# Side-chain changes in a minibinder against BlaI

The target was the regulatory protein BlaI.

Target sequence: MIKNLTEAESAIMKKIWELNSPVTSSVLMGYFSEERGWKSQTVSTFLSRLVKKGFLSVKRCGAANEYTAVISESAYEQAGAREVIDRLYNGSVKNMIASLADCGAISDEEMDELKNWFSKR

Starting binder sequence: SDEEEEALYGVDLEDEDDQRAAIQEARDAGDPEGAEMLAALFLLFKEAGGDTLIKRIFRKLVAAVLRRVRRKRREREEEERRRR

Here is the predicted structure of the unmutated complex.
Amino acid sequence: MIKNLTEAESAIMKKIWELNSPVTSSVLMGYFSEERGWKSQTVSTFLSRLVKKGFLSVKRCGAANEYTAVISESAYEQAGAREVIDRLYNGSVKNMIASLADCGAISDEEMDELKNWFSKR
Amino acid sequence: SDEEEEALYGVDLEDEDDQRAAIQEARDAGDPEGAEMLAALFLLFKEAGGDTLIKRIFRKLVAAVLRRVRRKRREREEEERRRR
């Protein structure tokens, strides 16, 4: 299960995904100092949290730290959508759809189309 | 259908504000299951993408949930009037 990101952590991850890893701490500190007024210690703290959460790996290259995204943007977005879908699909959602179909909301043919659509995903 | 069009009047199923308003309507009616159904259907609607047949089916399901939500609200309001 992929852990949740705070707003600040999400902003950093979006920038790292945009810049294509690896990204140095100095690049990130410069960007967020300009965009958010964050001090270098603040950025460093968020980067440390993201490494601990499993979103980034860090490697020292010379005098600077380089950060690489462990989880891609598409994987993060897909995991979030899948978690919601799995929570709702495998129990109450299928029963909900069946109940609505039994009340005549959709035809038997439309139910078959929906079953086919679900099977292809 | 006339019932579907009435239920969905003024609701854009791809508009996040309209989605939130519909979900809140269910919560305000005392129908938390209806709110969960709507949230799931709006996600499924997005997942259907360009599949117009599947989107039409989900549109029918959203309308059915909204009719149920509004029936529950009317029943609760009638019960409240009887207790006054």

All structures and binding outcomes described here were computed predictions, and none was measured.

## Helices 3 and 4

Step 1 applied L44Y/I57R/A64S to the starting binder, the first incumbent. On helix 3, L44 had rested against target W117 and F118. On helix 4, I57 had contacted target I106, E110 and L114, while A64 had grazed target L100 and A105. The predicted affinity showed a large decline from the incumbent.

The variant could not be placed reliably on the target. A charge at position 57 or a larger, more polar ring at 44 may have disrupted hydrophobic packing, but the effects could not be separated. The changes were dropped.

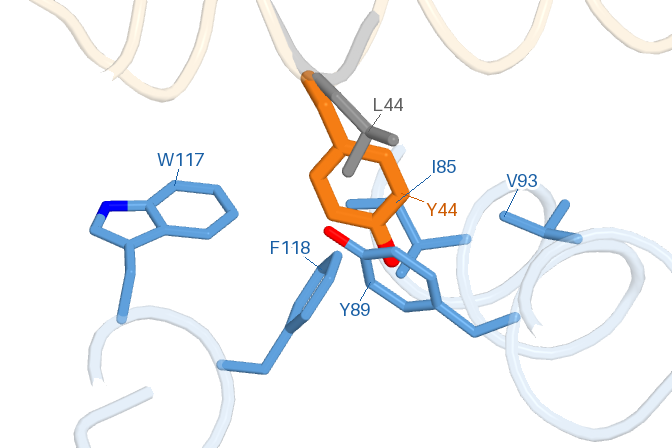
L44Y, laid onto the earlier design's pose near target I85, W117 and F118, with the old side chain in gray, the new one in orange and target residues in blue. In every panel, a dashed line is a polar contact in that particular model; the text goes by what most predictions agree on, which may be fewer bonds.

Step 2 tried E47H/L53E/K60M. Binder E47 had touched target I85 and W117 and formed a salt bridge with R121. Binder L53 had leaned on target E113, and binder K60 had lain against target I106 while pairing with E110. Per the model, the combination probably lowered affinity, and it was not kept.

No dependable pose emerged. Plausible causes were the removal of the charges behind those salt bridges and the placement of a glutamate beside the acidic target E113.

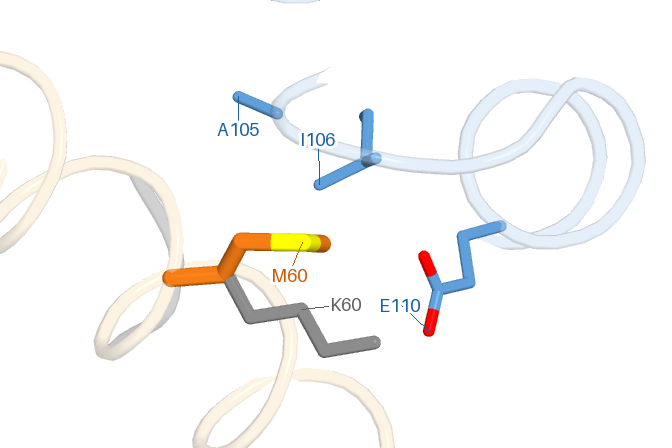
K60M, laid onto the earlier design's pose, with target A105, I106 and E110.

Step 3 made L53A alone, shortening the binder leucine that lay against target E113. This was best read as a neutral change for predicted binding, and the incumbent stayed.

A53 only brushed target E113, but binder I54 and I57 picked up contact with that residue, and binder E47 gained a salt bridge to target R82. These gains may have made up for the lost leucine.

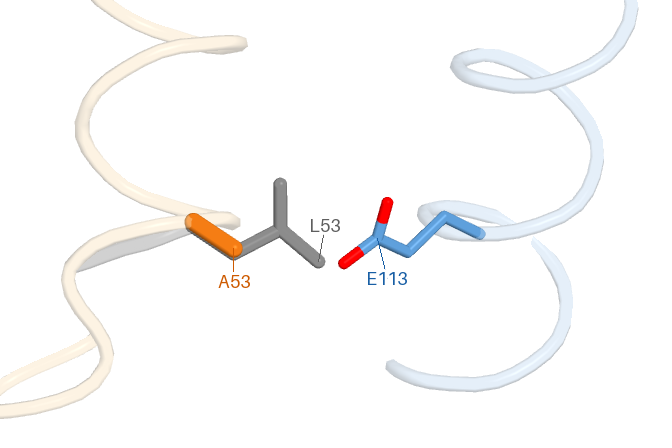
L53A beside target E113, with the old binder laid onto the new pose.

Step 4 introduced M37I on helix 3, where the methionine had contacted target M96. The computed binding outlook was likely neutral, so M37 remained.

I37 made no lasting contact with the target, while binder A40 came against target V84. The methionine's contact seemed to be either minor or easily replaced.

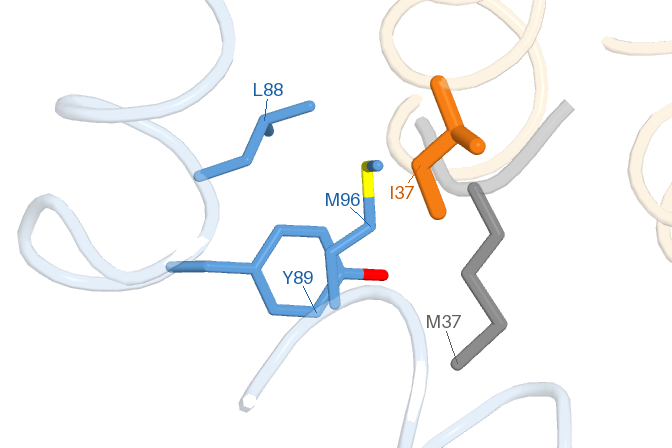
M37I with target L88, Y89 and M96.

Step 5 combined E47S/I54G/F58A. Binder E47 had met target I85, W117 and R121, and binder I54 and F58 had both covered target L114 and W117. Predicted affinity declined from the incumbent, which was retained.

The model settled on no clear binding arrangement. Every change here removed side-chain bulk around target W117, and glycine also tends to destabilize a helix. Either effect could have contributed.

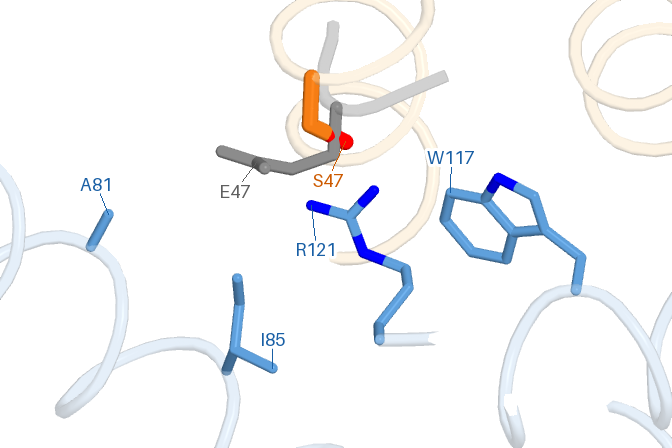
E47S, laid onto the earlier design's pose, with target I85, W117 and R121.

Step 6 tested A40D/F58Y/L61I. Binder A40 had lightly touched target L88, binder F58 had sat on target L114 and W117, and binder L61 had nestled among target I97, L100 and I106. According to the model, the set probably lowered affinity a great deal, and it was discarded.

There was no trustworthy pose to inspect. The aspartate and the tyrosine hydroxyl would have brought polar groups to a nonpolar surface, and the branching of isoleucine might have fitted poorly at 61. No single change could be blamed.

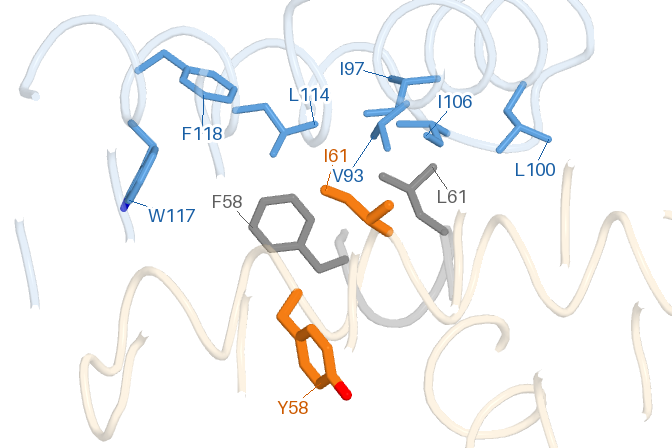
L61I and F58Y with target I97, L100, I106, L114 and W117.

Step 7 made L53E/I54G/K60A, all on helix 4. Binder L53 had contacted target E113, binder I54 had contacted target L114 and W117, and binder K60 had touched target I106 and bridged to E110. The predicted outlook for binding was strongly negative, and the incumbent stood.

The variant's position on the target was uncertain. Adding an acid and removing a base probably made the helix a poorer match for target E110 and E113, while glycine took away a hydrophobic side chain.

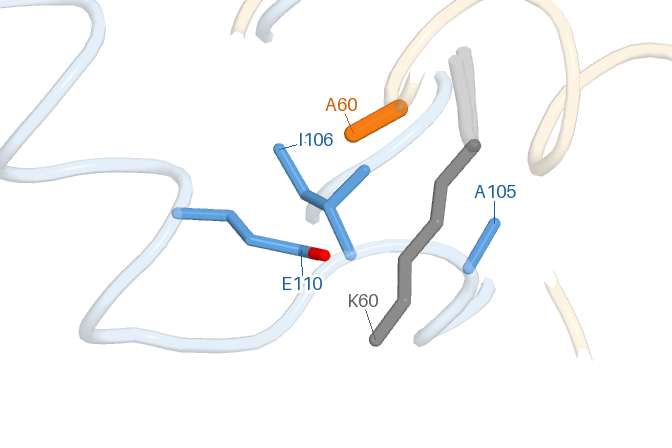
K60A with target A105, I106 and E110.

## The helix 3 face

Step 8 tried M37Q, replacing the binder methionine on target M96 with a polar residue of similar length. In the prediction it amounted to a neutral change for binding, and it was not adopted.

Q37 still lay against target M96. Together with M37I, this suggested that the position had no strict need for methionine.

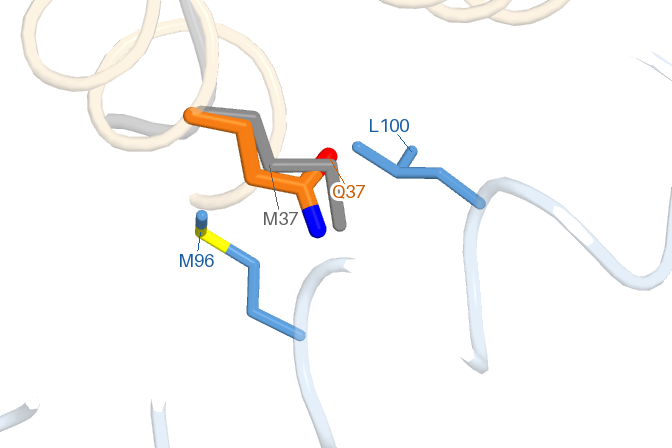
M37Q with target M96 and L100, the old binder laid onto the new pose.

Step 9 introduced A48R, where the binder alanine had just reached target W117. Computed affinity fell relative to the incumbent, so A48 stayed.

No reliable complex was predicted, leaving the cause to inference. Arginine may have been too bulky beside target W117, or its charge may have been repelled by target R121.

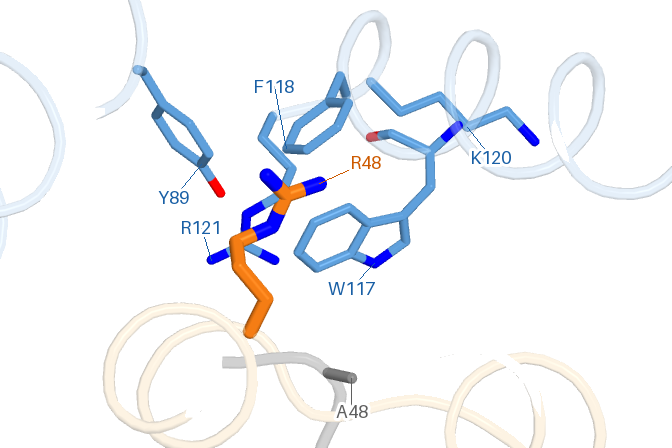
A48R, laid onto the earlier design's pose, with target W117, K120 and R121.

Step 10 made A40M, lengthening a binder side chain that had only skimmed target L88. Per the model, this probably did not alter affinity, and A40 was retained.

M40 reached target V84 and M96. There was apparently room for a flexible nonpolar side chain, but the contacts did not explain why the added packing brought no benefit.

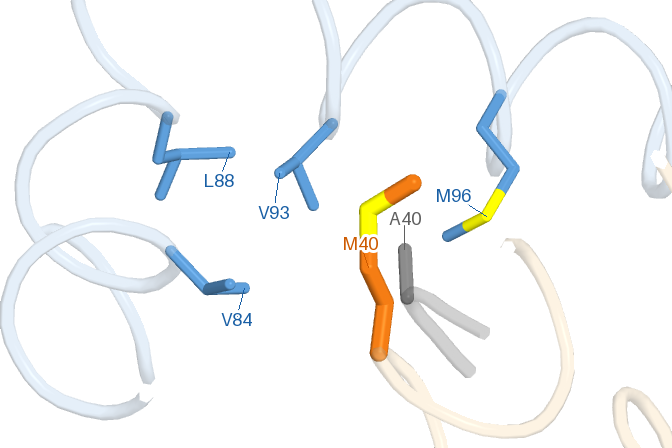
A40M with target V84, L88, V93 and M96.

## Across helices 2, 3 and 4

Step 11 combined Q24F/E36F/A64V. Binder Q24 on helix 2 and E36 on helix 3 had made no persistent target contact, and A64 on helix 4 had grazed target L100 and A105. The set counted as a large upgrade to predicted binding and became the incumbent.

The pose shifted. Binder F24 met target K14 and E73, binder F36 lay on target I2, Y76 and G80, and binder V64 contacted target L100 and D102. Elsewhere, binder R20 formed a salt bridge with target E73 and binder A40 settled on target A81 and V84, while binder I57 left target I106.

The new nonpolar side chains probably extended the buried surface, with the lack of a side chain at target G80 leaving room for a ring. Since they arrived together, none could be credited individually.

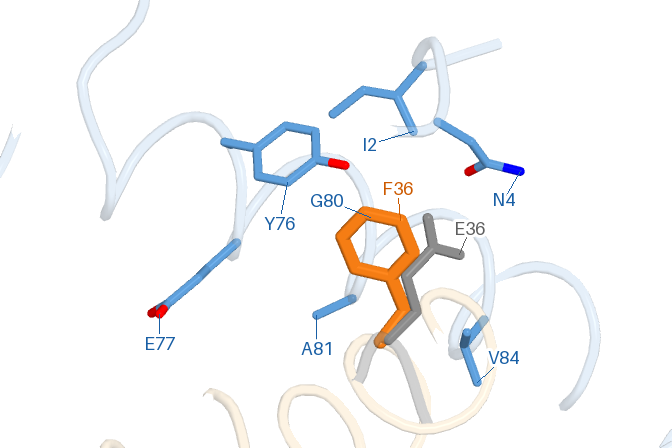
E36F with target I2, Y76, G80 and V84, the old binder laid onto the new pose.

Step 12 repeated L53A on the new incumbent, in which binder L53 still rested on target E113. The modelled binding outlook was likely negative, and L53 was kept.

A53 again made only faint contact with target E113, and the pose moved. Binder R20 and F24 lost their hold on target E73, and binder F36 lost target I2. Binder L43, I57 and L61 gained contacts with target A81, I106 and L100, respectively. A change that had been neutral in step 3 thus carried a cost here, perhaps because the leucine helped to steady the newer pose.

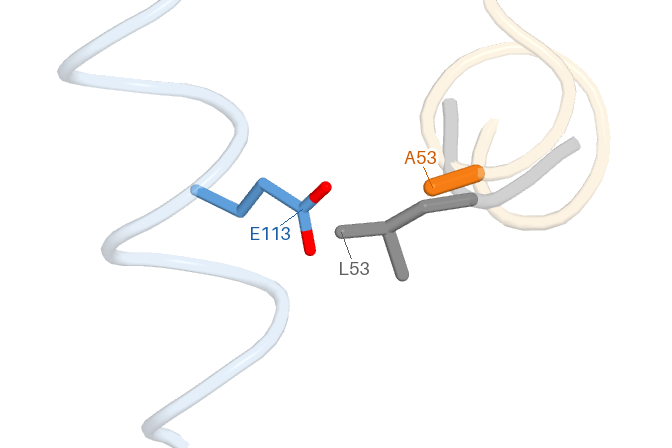
L53A beside target E113.

Step 13 applied L44V/D51V/F58M. Binder L44 had contacted target I85, W117 and F118, and binder F58 had contacted target L114, W117 and F118. D51, in a binder loop, had lightly touched target W117. Predicted affinity dropped far below that of the incumbent, and the changes were dropped.

The model could not position this variant with confidence. Shortening residue 44 and removing the ring at 58 may have left the target's aromatic patch poorly covered, although the loop change could also have mattered.

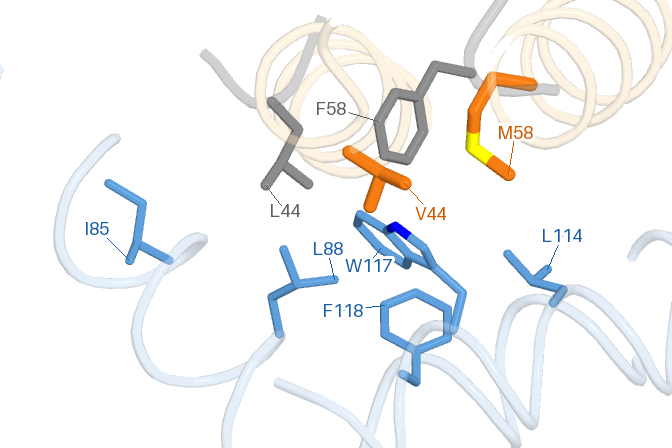
L44V and F58M with target I85, L114, W117 and F118.

## Helices 2 and 3

Step 14 made I23K on helix 2, where the isoleucine had lain against target E77. By the model's estimate, this probably boosted affinity, and the variant became the incumbent.

K23 kept the contact with target E77 and added a salt bridge to it. Lysine likely suited the site because its hydrocarbon stem could still pack while its amine paired with the acid. Binder R20 gained a hydrogen bond to the backbone of target K14 and contact with target E18, and binder E33 gained a salt bridge to target R87. Binder F24 came off target E73, and binder A40 came off target A81 and V84.

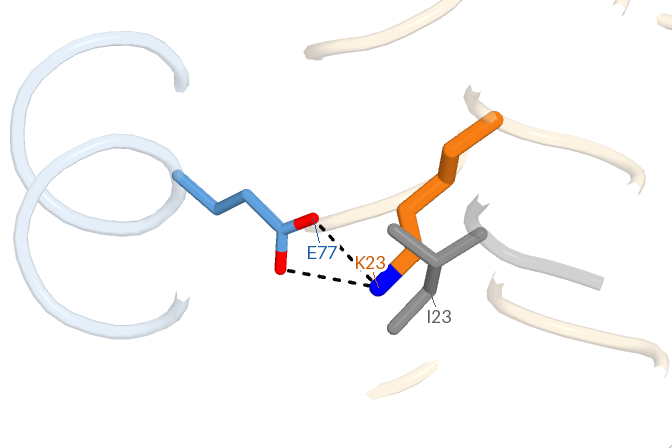
I23K with target E77.

Step 15 tested E33L on helix 3. The binder glutamate had paired with target R87 and rested against target L88. The prediction made this a large downgrade to binding, so E33 stayed.

L33 merely brushed target S99. Binder R20 lost its hydrogen bond to target K14, along with its packing and salt bridge with target E18. Binder R27 gained a salt bridge to target E73, and binder M37 reached target V84 and L100, but these did not appear to compensate. The charge pair at position 33 may have helped to align the binder, including the neighbouring helix 2.

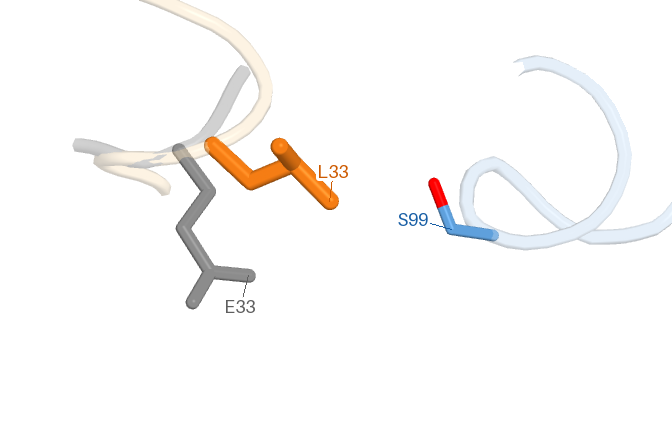
E33L with target S99, the old binder laid onto the new pose.

Step 16 introduced M37L, with the binder methionine now lying on target Y89 and M96. The predicted binding outlook was likely neutral, and the incumbent was unchanged.

L37 kept the same partners. Binder A40 gained contact with target M96 as binder L41 lost it, and binder V64 lost target L100. As with isoleucine and glutamine, position 37 seemed tolerant of a different medium-sized side chain.

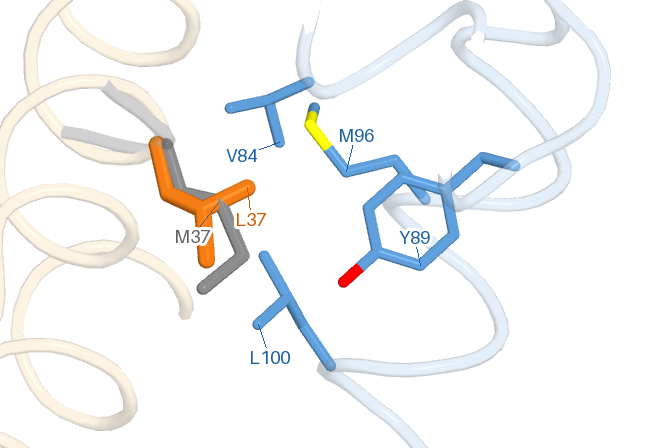
M37L with target V84, Y89, M96 and L100.

Step 17 tried L44Q, where the binder leucine had sat against target W117 and F118. Modelled affinity declined from the incumbent, and L44 was retained.

Q44 contacted target V93 and F118 but no longer W117. A polar amide was probably a poor substitute for leucine on this nonpolar patch. That reading was consistent with the sets containing L44Y and L44V, although only this step isolated the position.

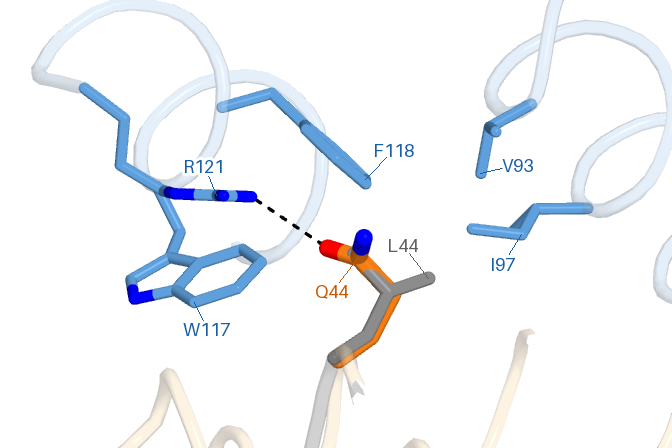
L44Q with target V93, W117 and F118.

## The whole interface

The best design overall came from step 14 and carried I23K/Q24F/E36F/A64V. It was predicted to bind far better than the starting design, with a confidently modelled interface.

Final binder sequence: SDEEEEALYGVDLEDEDDQRAAKFEARDAGDPEGAFMLAALFLLFKEAGGDTLIKRIFRKLVAVVLRRVRRKRREREEEERRRR

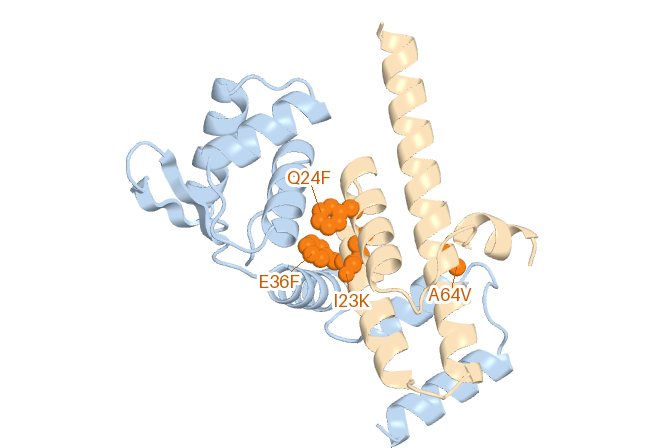
The whole final complex, with the target in pale blue, the binder in pale orange and the side chains that differ from the start as orange spheres.

The predictions favored a hydrophobic core on helices 3 and 4. Binder L44, I54 and F58 covered the target patch of L114, W117 and F118, while binder I57, L61, V64 and V65 extended the packing toward target L100 and I106. The case for leucine at 44 was the most direct, since the others were changed only in groups or not at all. Aromatic rings at binder 24, against target K14 and W17, and at binder 36, over target Y76, G80 and V84, were favored as a set with V64.

Around that core, the predictions favored complementary charges. Single changes supported lysine at binder 23 for target E77 and glutamate at binder 33 for target R87. The final model also paired binder R20 with target E18 and E73, binder R27 with target E77, binder E47 with target R121, and binder R56 and K60 with target E110.

Binder position 37 accepted several side chains, and methionine at 40 was tolerated, without predicted gain in either case. The predictions argued against glutamine at 44, arginine at 48, leucine in place of the acid at 33 and, once helix 2 was engaged, shortening L53. They also disfavored combinations that hollowed out the hydrophobic core, put polar groups into it or removed the charges around it.